The target is an XRE family transcriptional regulator, or possibly one domain of it. The site is a largely helical surface with some adjoining loop residues, and the binder is a nanobody with three binding loops, CDR1 to CDR3.

Target sequence: MFLRSDVFHRLLHNKQMTLLDFMKEAHCSPLTLVKALSGKDVVQSSTRFRWAQALGCSVMDIFVTRWK

Starting nanobody: EVQLVESGGGLVQAGDSLRLSCTASGRLSSDRLTAWFRQAPGKEREFVSVIFFEVLKTDYADSVRGRFSISADSAKNTVYLQMNSLKPEDTAVYYCAVFQSEPLRGSGEPPLIIHWGQGTQVTVSS

Predicted starting complex, target first:
């Protein structure tokens, strides 16, 4: 699934989280973060779940089955 | 508003080293990350390496891990890519990119903007 960048950034802003804060909370690597932000498929369901938990939302709030 | 200038590309022999530079200017966030990408003829642009500028946390694509090293000089707003043990398959145009949130003007939703450099050619002959 692909990151909804607009929703992701809105949630970060609402929680006053930096990209670094998010990476620590979601336990993701810089590589995983850059790939998602650049429009690559986030294949691992566990990764999508951790991102949603870190933002206090559902997976379907921030991920979509297709980009664009 | 943000400008990126890449330099340091050139023609080298297999096994040689080369150091690329990416200097950023304009409105730079302290929460920014800088990444290197590369694009060989007829191929899609691929990720190479990334650094979180202020905390110097780094990561690499598997194809370059152990050969390439990314670093930063915060005083110069410059990110470097040290490329060692170069191979012909490393031949590409190398791009730096800055990922940061932009301040919104009158909106509560700051966009993430990806700023790209012009690219610098690296050619590795066998």
């Amino acid at each position: 699934m692909f990151l909804r960048s607009d929703v992701f950034h809105r949630l970060l802003h609402n929680k006053q989280m930096t990209l670094l804060d998010f990476m620590k909370e979601a336990h993701c690597s810089p590589l995983t973060l850059v790939k998602a932000l650049s429009g690559k498929d986030v294949v691992q369901s566990s990764t999508r779940f951790r991102w949603a938990q870190a933002l206090g939302c559902s997976v379907m709030d921030i991920f979509v089955t297709r980009w664009k | 508003e943000v400008q990126l200038v890449e330099s340091g590309g050139g023609l080298v022999q297999a096994g040689d080293s080369l150091r690329l530079s990416c200097t950023a200017s304009g409105r730079l966030s302290s929460d920014r990350l800088t990444a290197w990408f590369r694009q060989a003829p007829g191929k899609e642009r691929e990720f190479v390496s990334v650094i979180f500028f202020e905390v110097l946390k780094t990561d690499y694509a598997d194809s370059v891990r152990g050969r390439f090293s990314i670093s930063a000089d915060s005083a110069k707003n410059t990110v470097y890519l040290q490329m060692n043990s170069l191979k012909p398959e490393d031949t590409a145009v190398y791009y730096c990119a800055v990922f940061q949130s932009e301040p919104l003007r009158g909106s509560g939703e700051p966009p993430l903007i990806i700023h790209w450099g012009q690219g610098t050619q690296v050619t590795v002959s066998s």

Every structure and outcome here is a computer prediction, and none has been tested in the laboratory. Residues are numbered sequentially along each chain, without an antibody numbering scheme. Mutations are always in the binder, and each design is built on, and compared with, the best design so far.

At the start, binder CDR1, CDR2 and framework residues gather around target L19, M23, P30, L31 and V34, while CDR3 reaches target H9, R10, H13, L37 and S38.

Owing to G108L, the modelled complex strengthens. This CDR3 position has no lasting contact with the target as glycine or leucine, and a few contacts elsewhere disappear, so the contacts do not explain the gain. Replacing a flexible glycine may restrain the loop. G108L is carried forward.

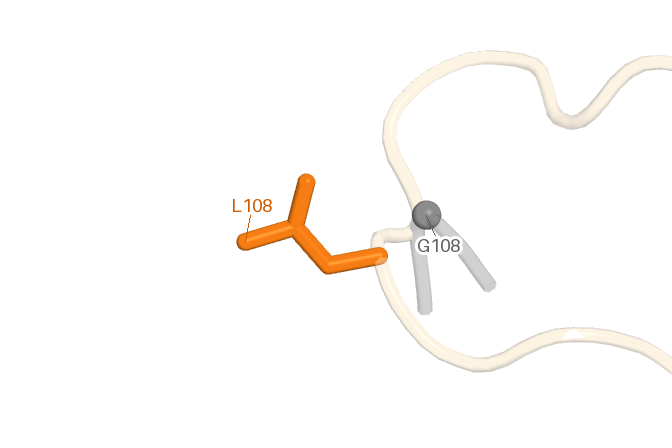
G108L is shown with no target residue near enough to draw; close-ups show the old side chain in gray, the new one in orange and target residues in blue. Dashes in these pictures mark polar contacts in a single prediction; the text follows the consensus of the predictions, so the two can differ.

F52L+F99Y+P110E is likely a setback. Beforehand, F52 in CDR2 covers target L19, L20 and M23, F99 in CDR3 meets target V34, L37 and S38, and P110 grazes target D6 and H9. The variant cannot be placed reliably on the target. A new hydroxyl among nonpolar neighbors could be costly, but no single mutation can be blamed.

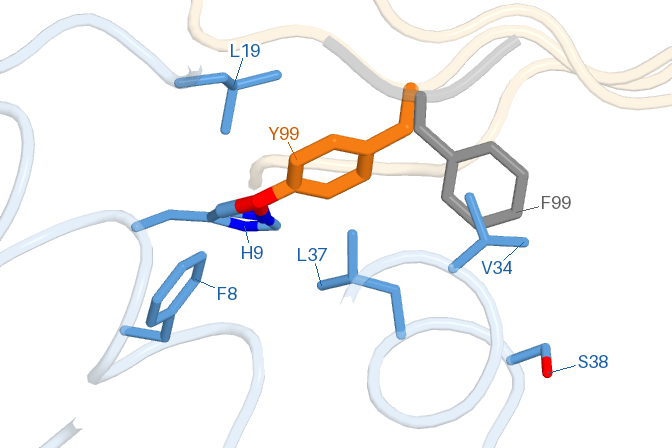
F99Y is shown with target F8, H9, L19, V34, L37 and S38.

From what the model says, D59V+S101T+I113S likely diminishes binding. Position 59 in CDR2 moves from target L31 to P30. In CDR3, position 101 trades a hydrogen bond to target H9 for contact with target L19, and position 113 nearly loses its hold on target H9. Weaker contact with that histidine may contribute.

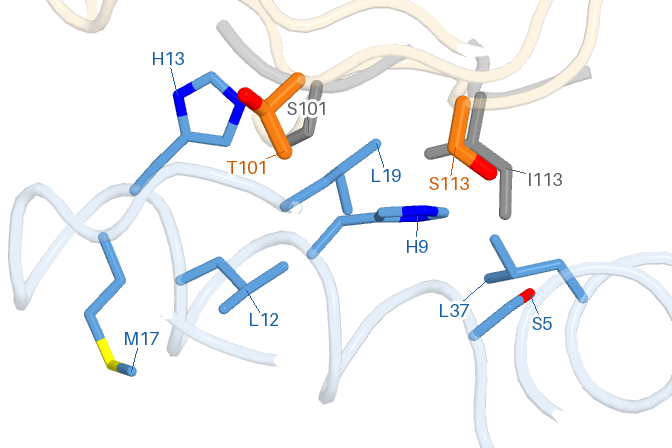
S101T and I113S are shown with target S5, H9, L12, H13, M17, L19 and L37.

For the V50I variant, predicted affinity falls sharply. V50 in CDR2 sits against target P30 and V34, and with isoleucine no dependable binding arrangement emerges. Isoleucine is just one carbon larger, which suggests little spare room.

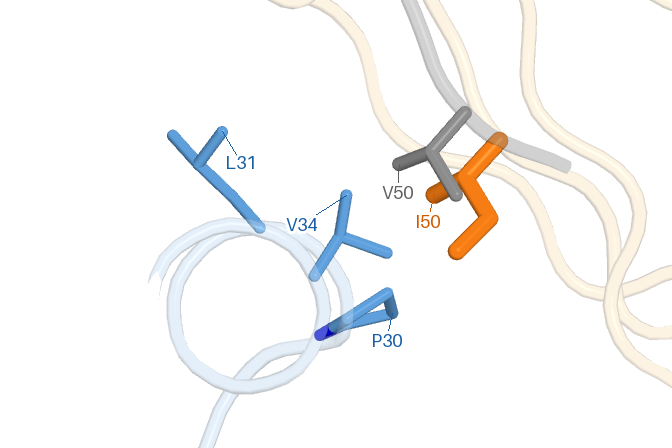
V50I is shown with target P30, L31 and V34.

Against the best design so far, the F99L variant loses on predicted affinity. Leucine keeps target L37 and reaches target L19, but gives up target V34 and S38. The binder shifts, and its D31 loses hydrogen bonds to the backbone of target L19 and L20. The broad aromatic ring seems to help seat the nanobody.

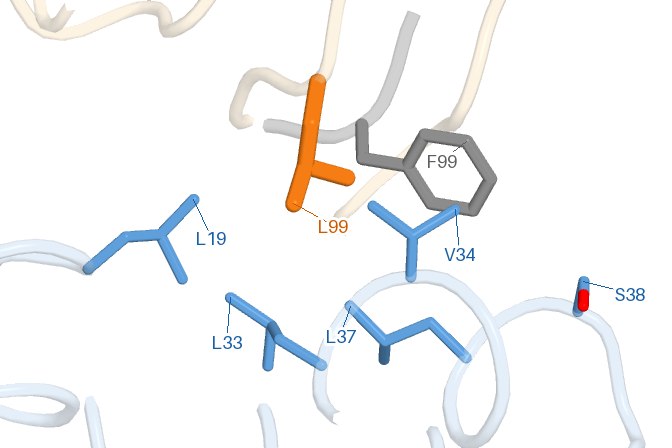
F99L is shown with target L19, L33, V34, L37 and S38.

With L33F, the binder is expected to hold the target far less strongly. Binder L33, in CDR1, rests against target L33 and V34, whereas the variant has no trustworthy placement. A rigid ring is probably too bulky for this nonpolar spot.

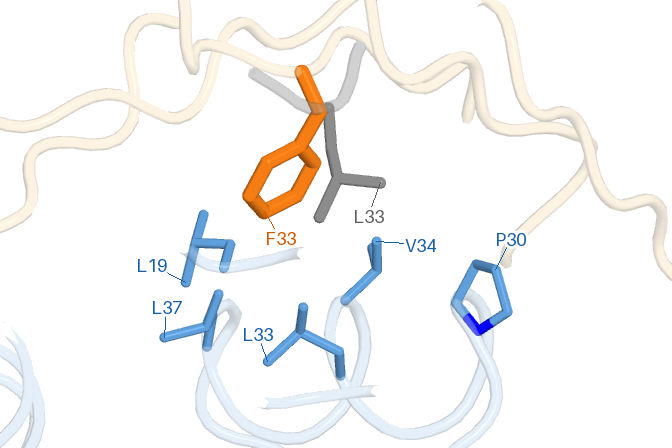
Binder L33F is shown with target L19, P30, L33, V34 and L37.

Owing to D59L, the predicted complex weakens greatly. The aspartate touches target L31, so leucine might seem a natural partner, yet the model finds no convincing arrangement. The contacts leave the cause open, but a nonpolar neighbor does not guarantee that a nonpolar replacement will help.

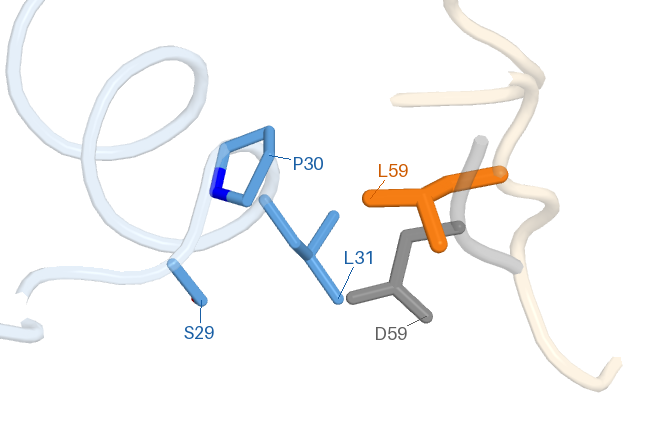
D59L is shown with target S29, P30 and L31.

L33F+K57Q+E102Y is likely a step backward. Besides altering binder L33, it replaces K57, a CDR2 residue lying against target P30, and E102, a CDR3 residue with no stable contact. The placement is again uncertain. L33F is harmful alone, so little can be learned about its companions.

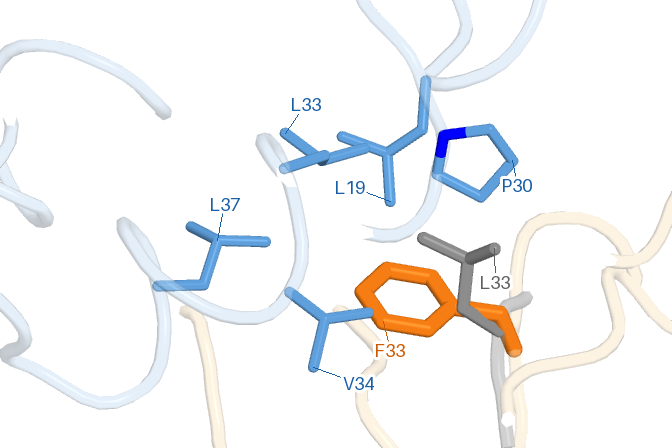
Binder L33F is shown with target L19, P30, L33, V34 and L37.

According to the model, F52V+P103L+I113L likely enhances binding greatly. The smaller V52 keeps target M23 and exchanges target L19 and L20 for P30. In CDR3, where P103 only brushes target H13, L103 lies along target Q16, M17 and T18. Position 113 expands from target H9 alone to F8, H9, L19 and L37, and binder D31 gains a hydrogen bond to target T18. The broader CDR3 contact plausibly helps, though the credit cannot be divided. All three mutations are carried forward.

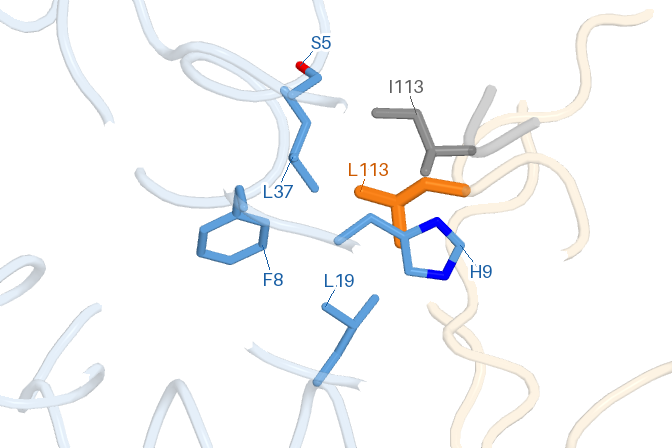
I113L is shown with target S5, F8, H9, L19 and L37.

For V50I on this new background, computed affinity falls steeply. Isoleucine still touches target P30 and V34, but binder F47, K57 and D59 lose contact with target K35, P30 and L31, respectively. The extra carbon may prop the surfaces apart.

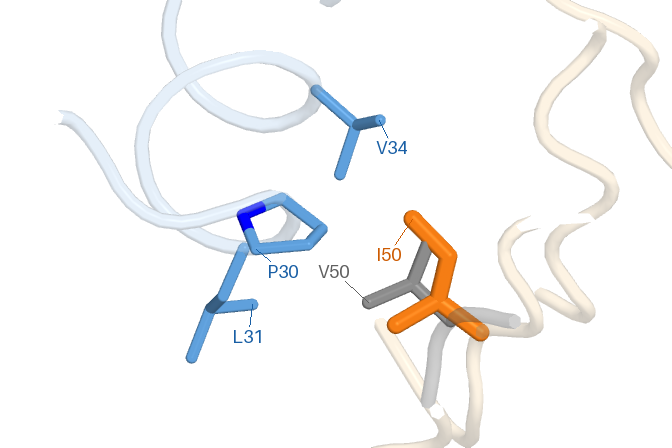
V50I is shown with target P30, L31 and V34.

Against the best design so far, the T34E variant roughly ties on predicted affinity. Neither side chain at this CDR1 position engages the target consistently, which may be why the added charge matters little. T34 stays.

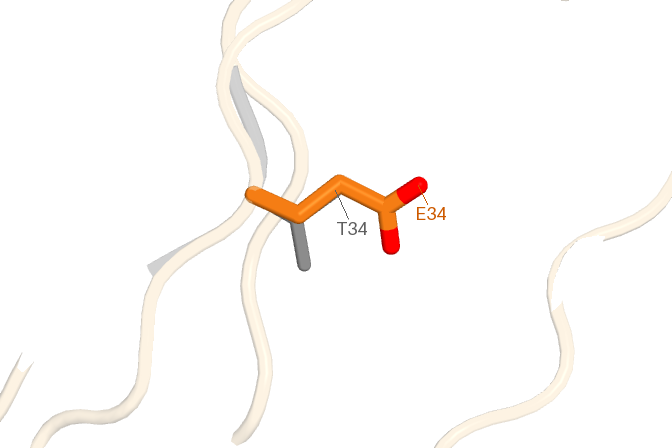
T34E is shown with no target residue near enough to draw.

If the binder carries V50A, it is predicted to bind much less strongly. Alanine loses target P30 and scarcely reaches target V34. With larger and smaller side chains both faring badly, the space appears closely matched to valine.

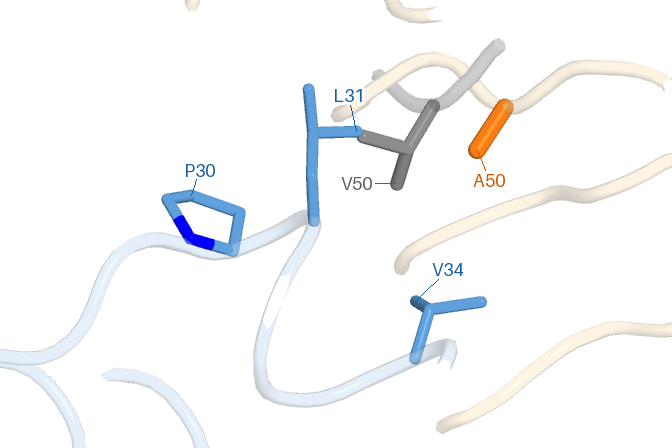
V50A is shown with target P30, L31 and V34.

Owing to S101V, the computed complex strengthens. Serine only skims target H9, L12, M17 and L19, while valine fits against target H9, L12, T18 and L19. The backbone of binder E102 gains hydrogen bonds to target H9 and H13, and that of binder L103 gains one to target Q16. A compact nonpolar side chain probably fills the gap between the leucines and settles the loop. S101V is carried forward.

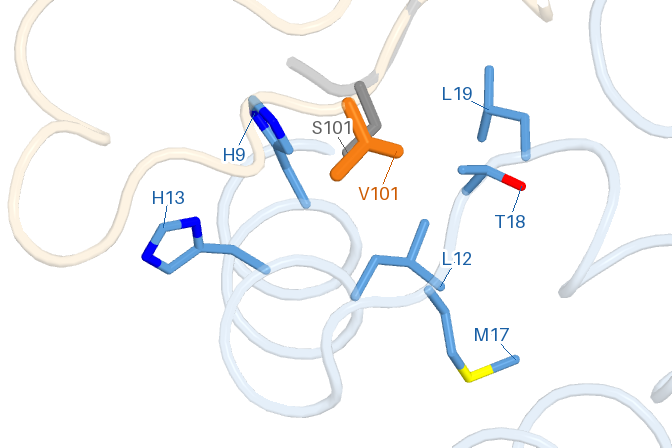
S101V is shown with target H9, L12, H13, M17, T18 and L19.

D31S+V101S+R105S is likely a setback. Position 31 still touches target T18 and L20 but loses its hydrogen bond to T18, and position 105 in CDR3 lets go of target Q16. Serine at 101 makes only glancing contacts, and the backbone hydrogen bonds of binder E102 and L103 vanish. Undoing S101V probably explains some of the loss, while the other mutations' shares are unknown.

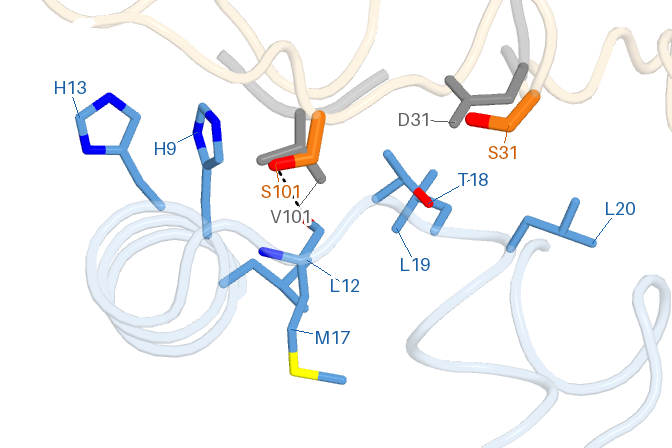
V101S and D31S are shown with target H9, L12, H13, M17, T18, L19 and L20.

From what the model says, P111S likely diminishes binding severely. Both residues at this CDR3 position make only faint contact with target H9. Elsewhere, binder V101 loses target L12 and T18, and binder L33 loses target P30, although binder D31 gains hydrogen bonds to the target backbone. Proline restricts backbone motion, so its role may be to shape the loop.

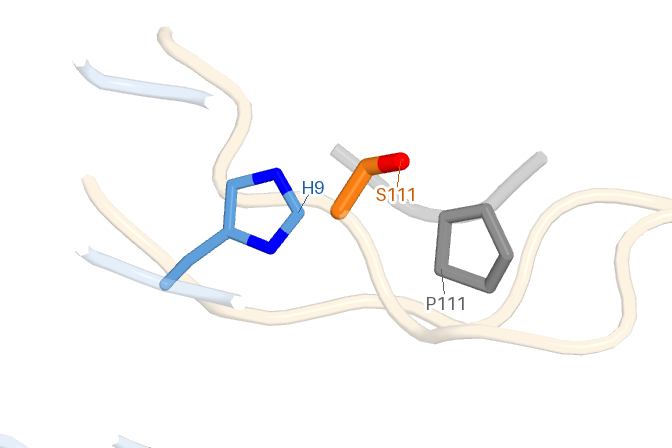
P111S is shown with target H9.

For the L33N variant, predicted affinity drops heavily. Binder L33 by now touches target L19, M23, P30 and V34, and with asparagine no credible placement is found. The amide is near leucine in size, but these nonpolar side chains offer it no hydrogen bonds to replace those with water.

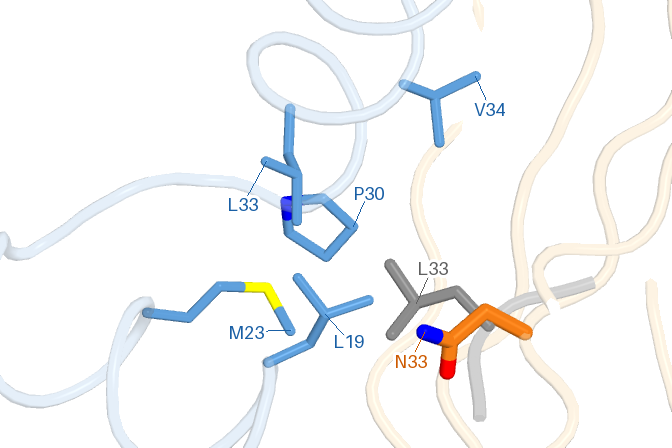
Binder L33N is shown with target L19, M23, P30, L33 and V34.

Against the best design so far, the V101H variant loses badly on predicted affinity. Histidine keeps target H9, L12 and L19, and hydrogen bonds to target H9 and the backbone of target H13. However, the backbone hydrogen bonds of binder E102 and L103 are lost. The larger polar ring may displace the loop, costing more than its own bonds supply.

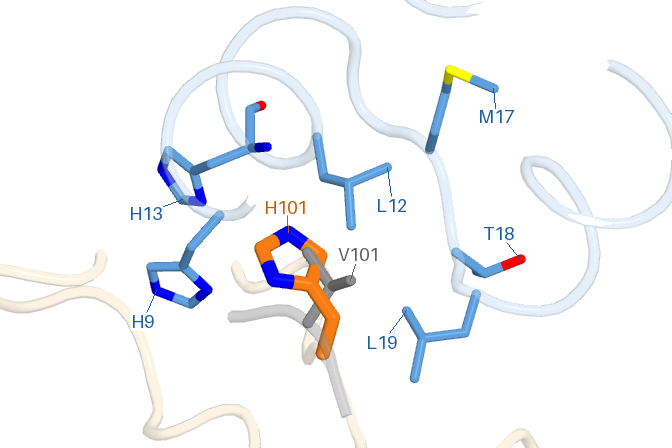
V101H is shown with target H9, L12, H13, M17, T18 and L19.

The best design overall is F52V+S101V+P103L+G108L+I113L. It is predicted to bind far better than the starting nanobody, with a confidently modelled interface.

Final nanobody: EVQLVESGGGLVQAGDSLRLSCTASGRLSSDRLTAWFRQAPGKEREFVSVIVFEVLKTDYADSVRGRFSISADSAKNTVYLQMNSLKPEDTAVYYCAVFQVELLRGSLEPPLLIHWGQGTQVTVSS

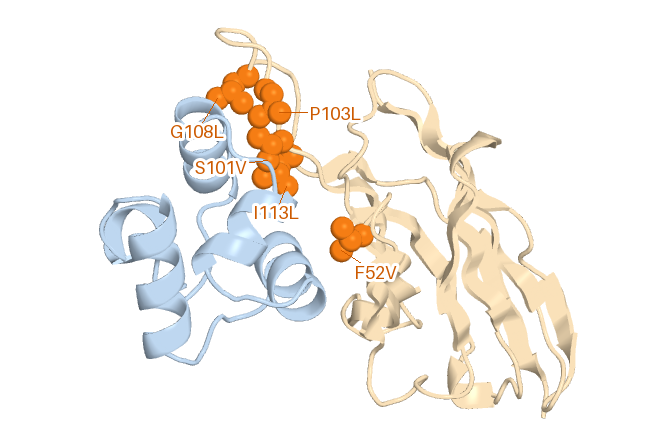
The final complex is shown with the target in pale blue, the binder in pale orange and the side chains that differ from the start as orange spheres.

For this target, the predictions favor closely fitted nonpolar side chains. The patch around target L19, M23, P30, V34 and L37 suits leucine at binder position 33, valine at 50 and phenylalanine at 99. Near target H9 and L12, they favor valine at binder 101, with the following backbone free to hydrogen bond to target H9, H13 and Q16. Valine at binder 52 and leucines at 103 and 113 are supported as a set. Binder P111 and L108 are worth keeping despite little or no direct contact, probably for the shape of CDR3.

The predictions argue against a bulkier or polar residue at binder 33, a size change at 50, leucine at 59 or 99, and serine or histidine at 101. A new hydrogen bond is not worth pursuing if it disturbs the fit around it.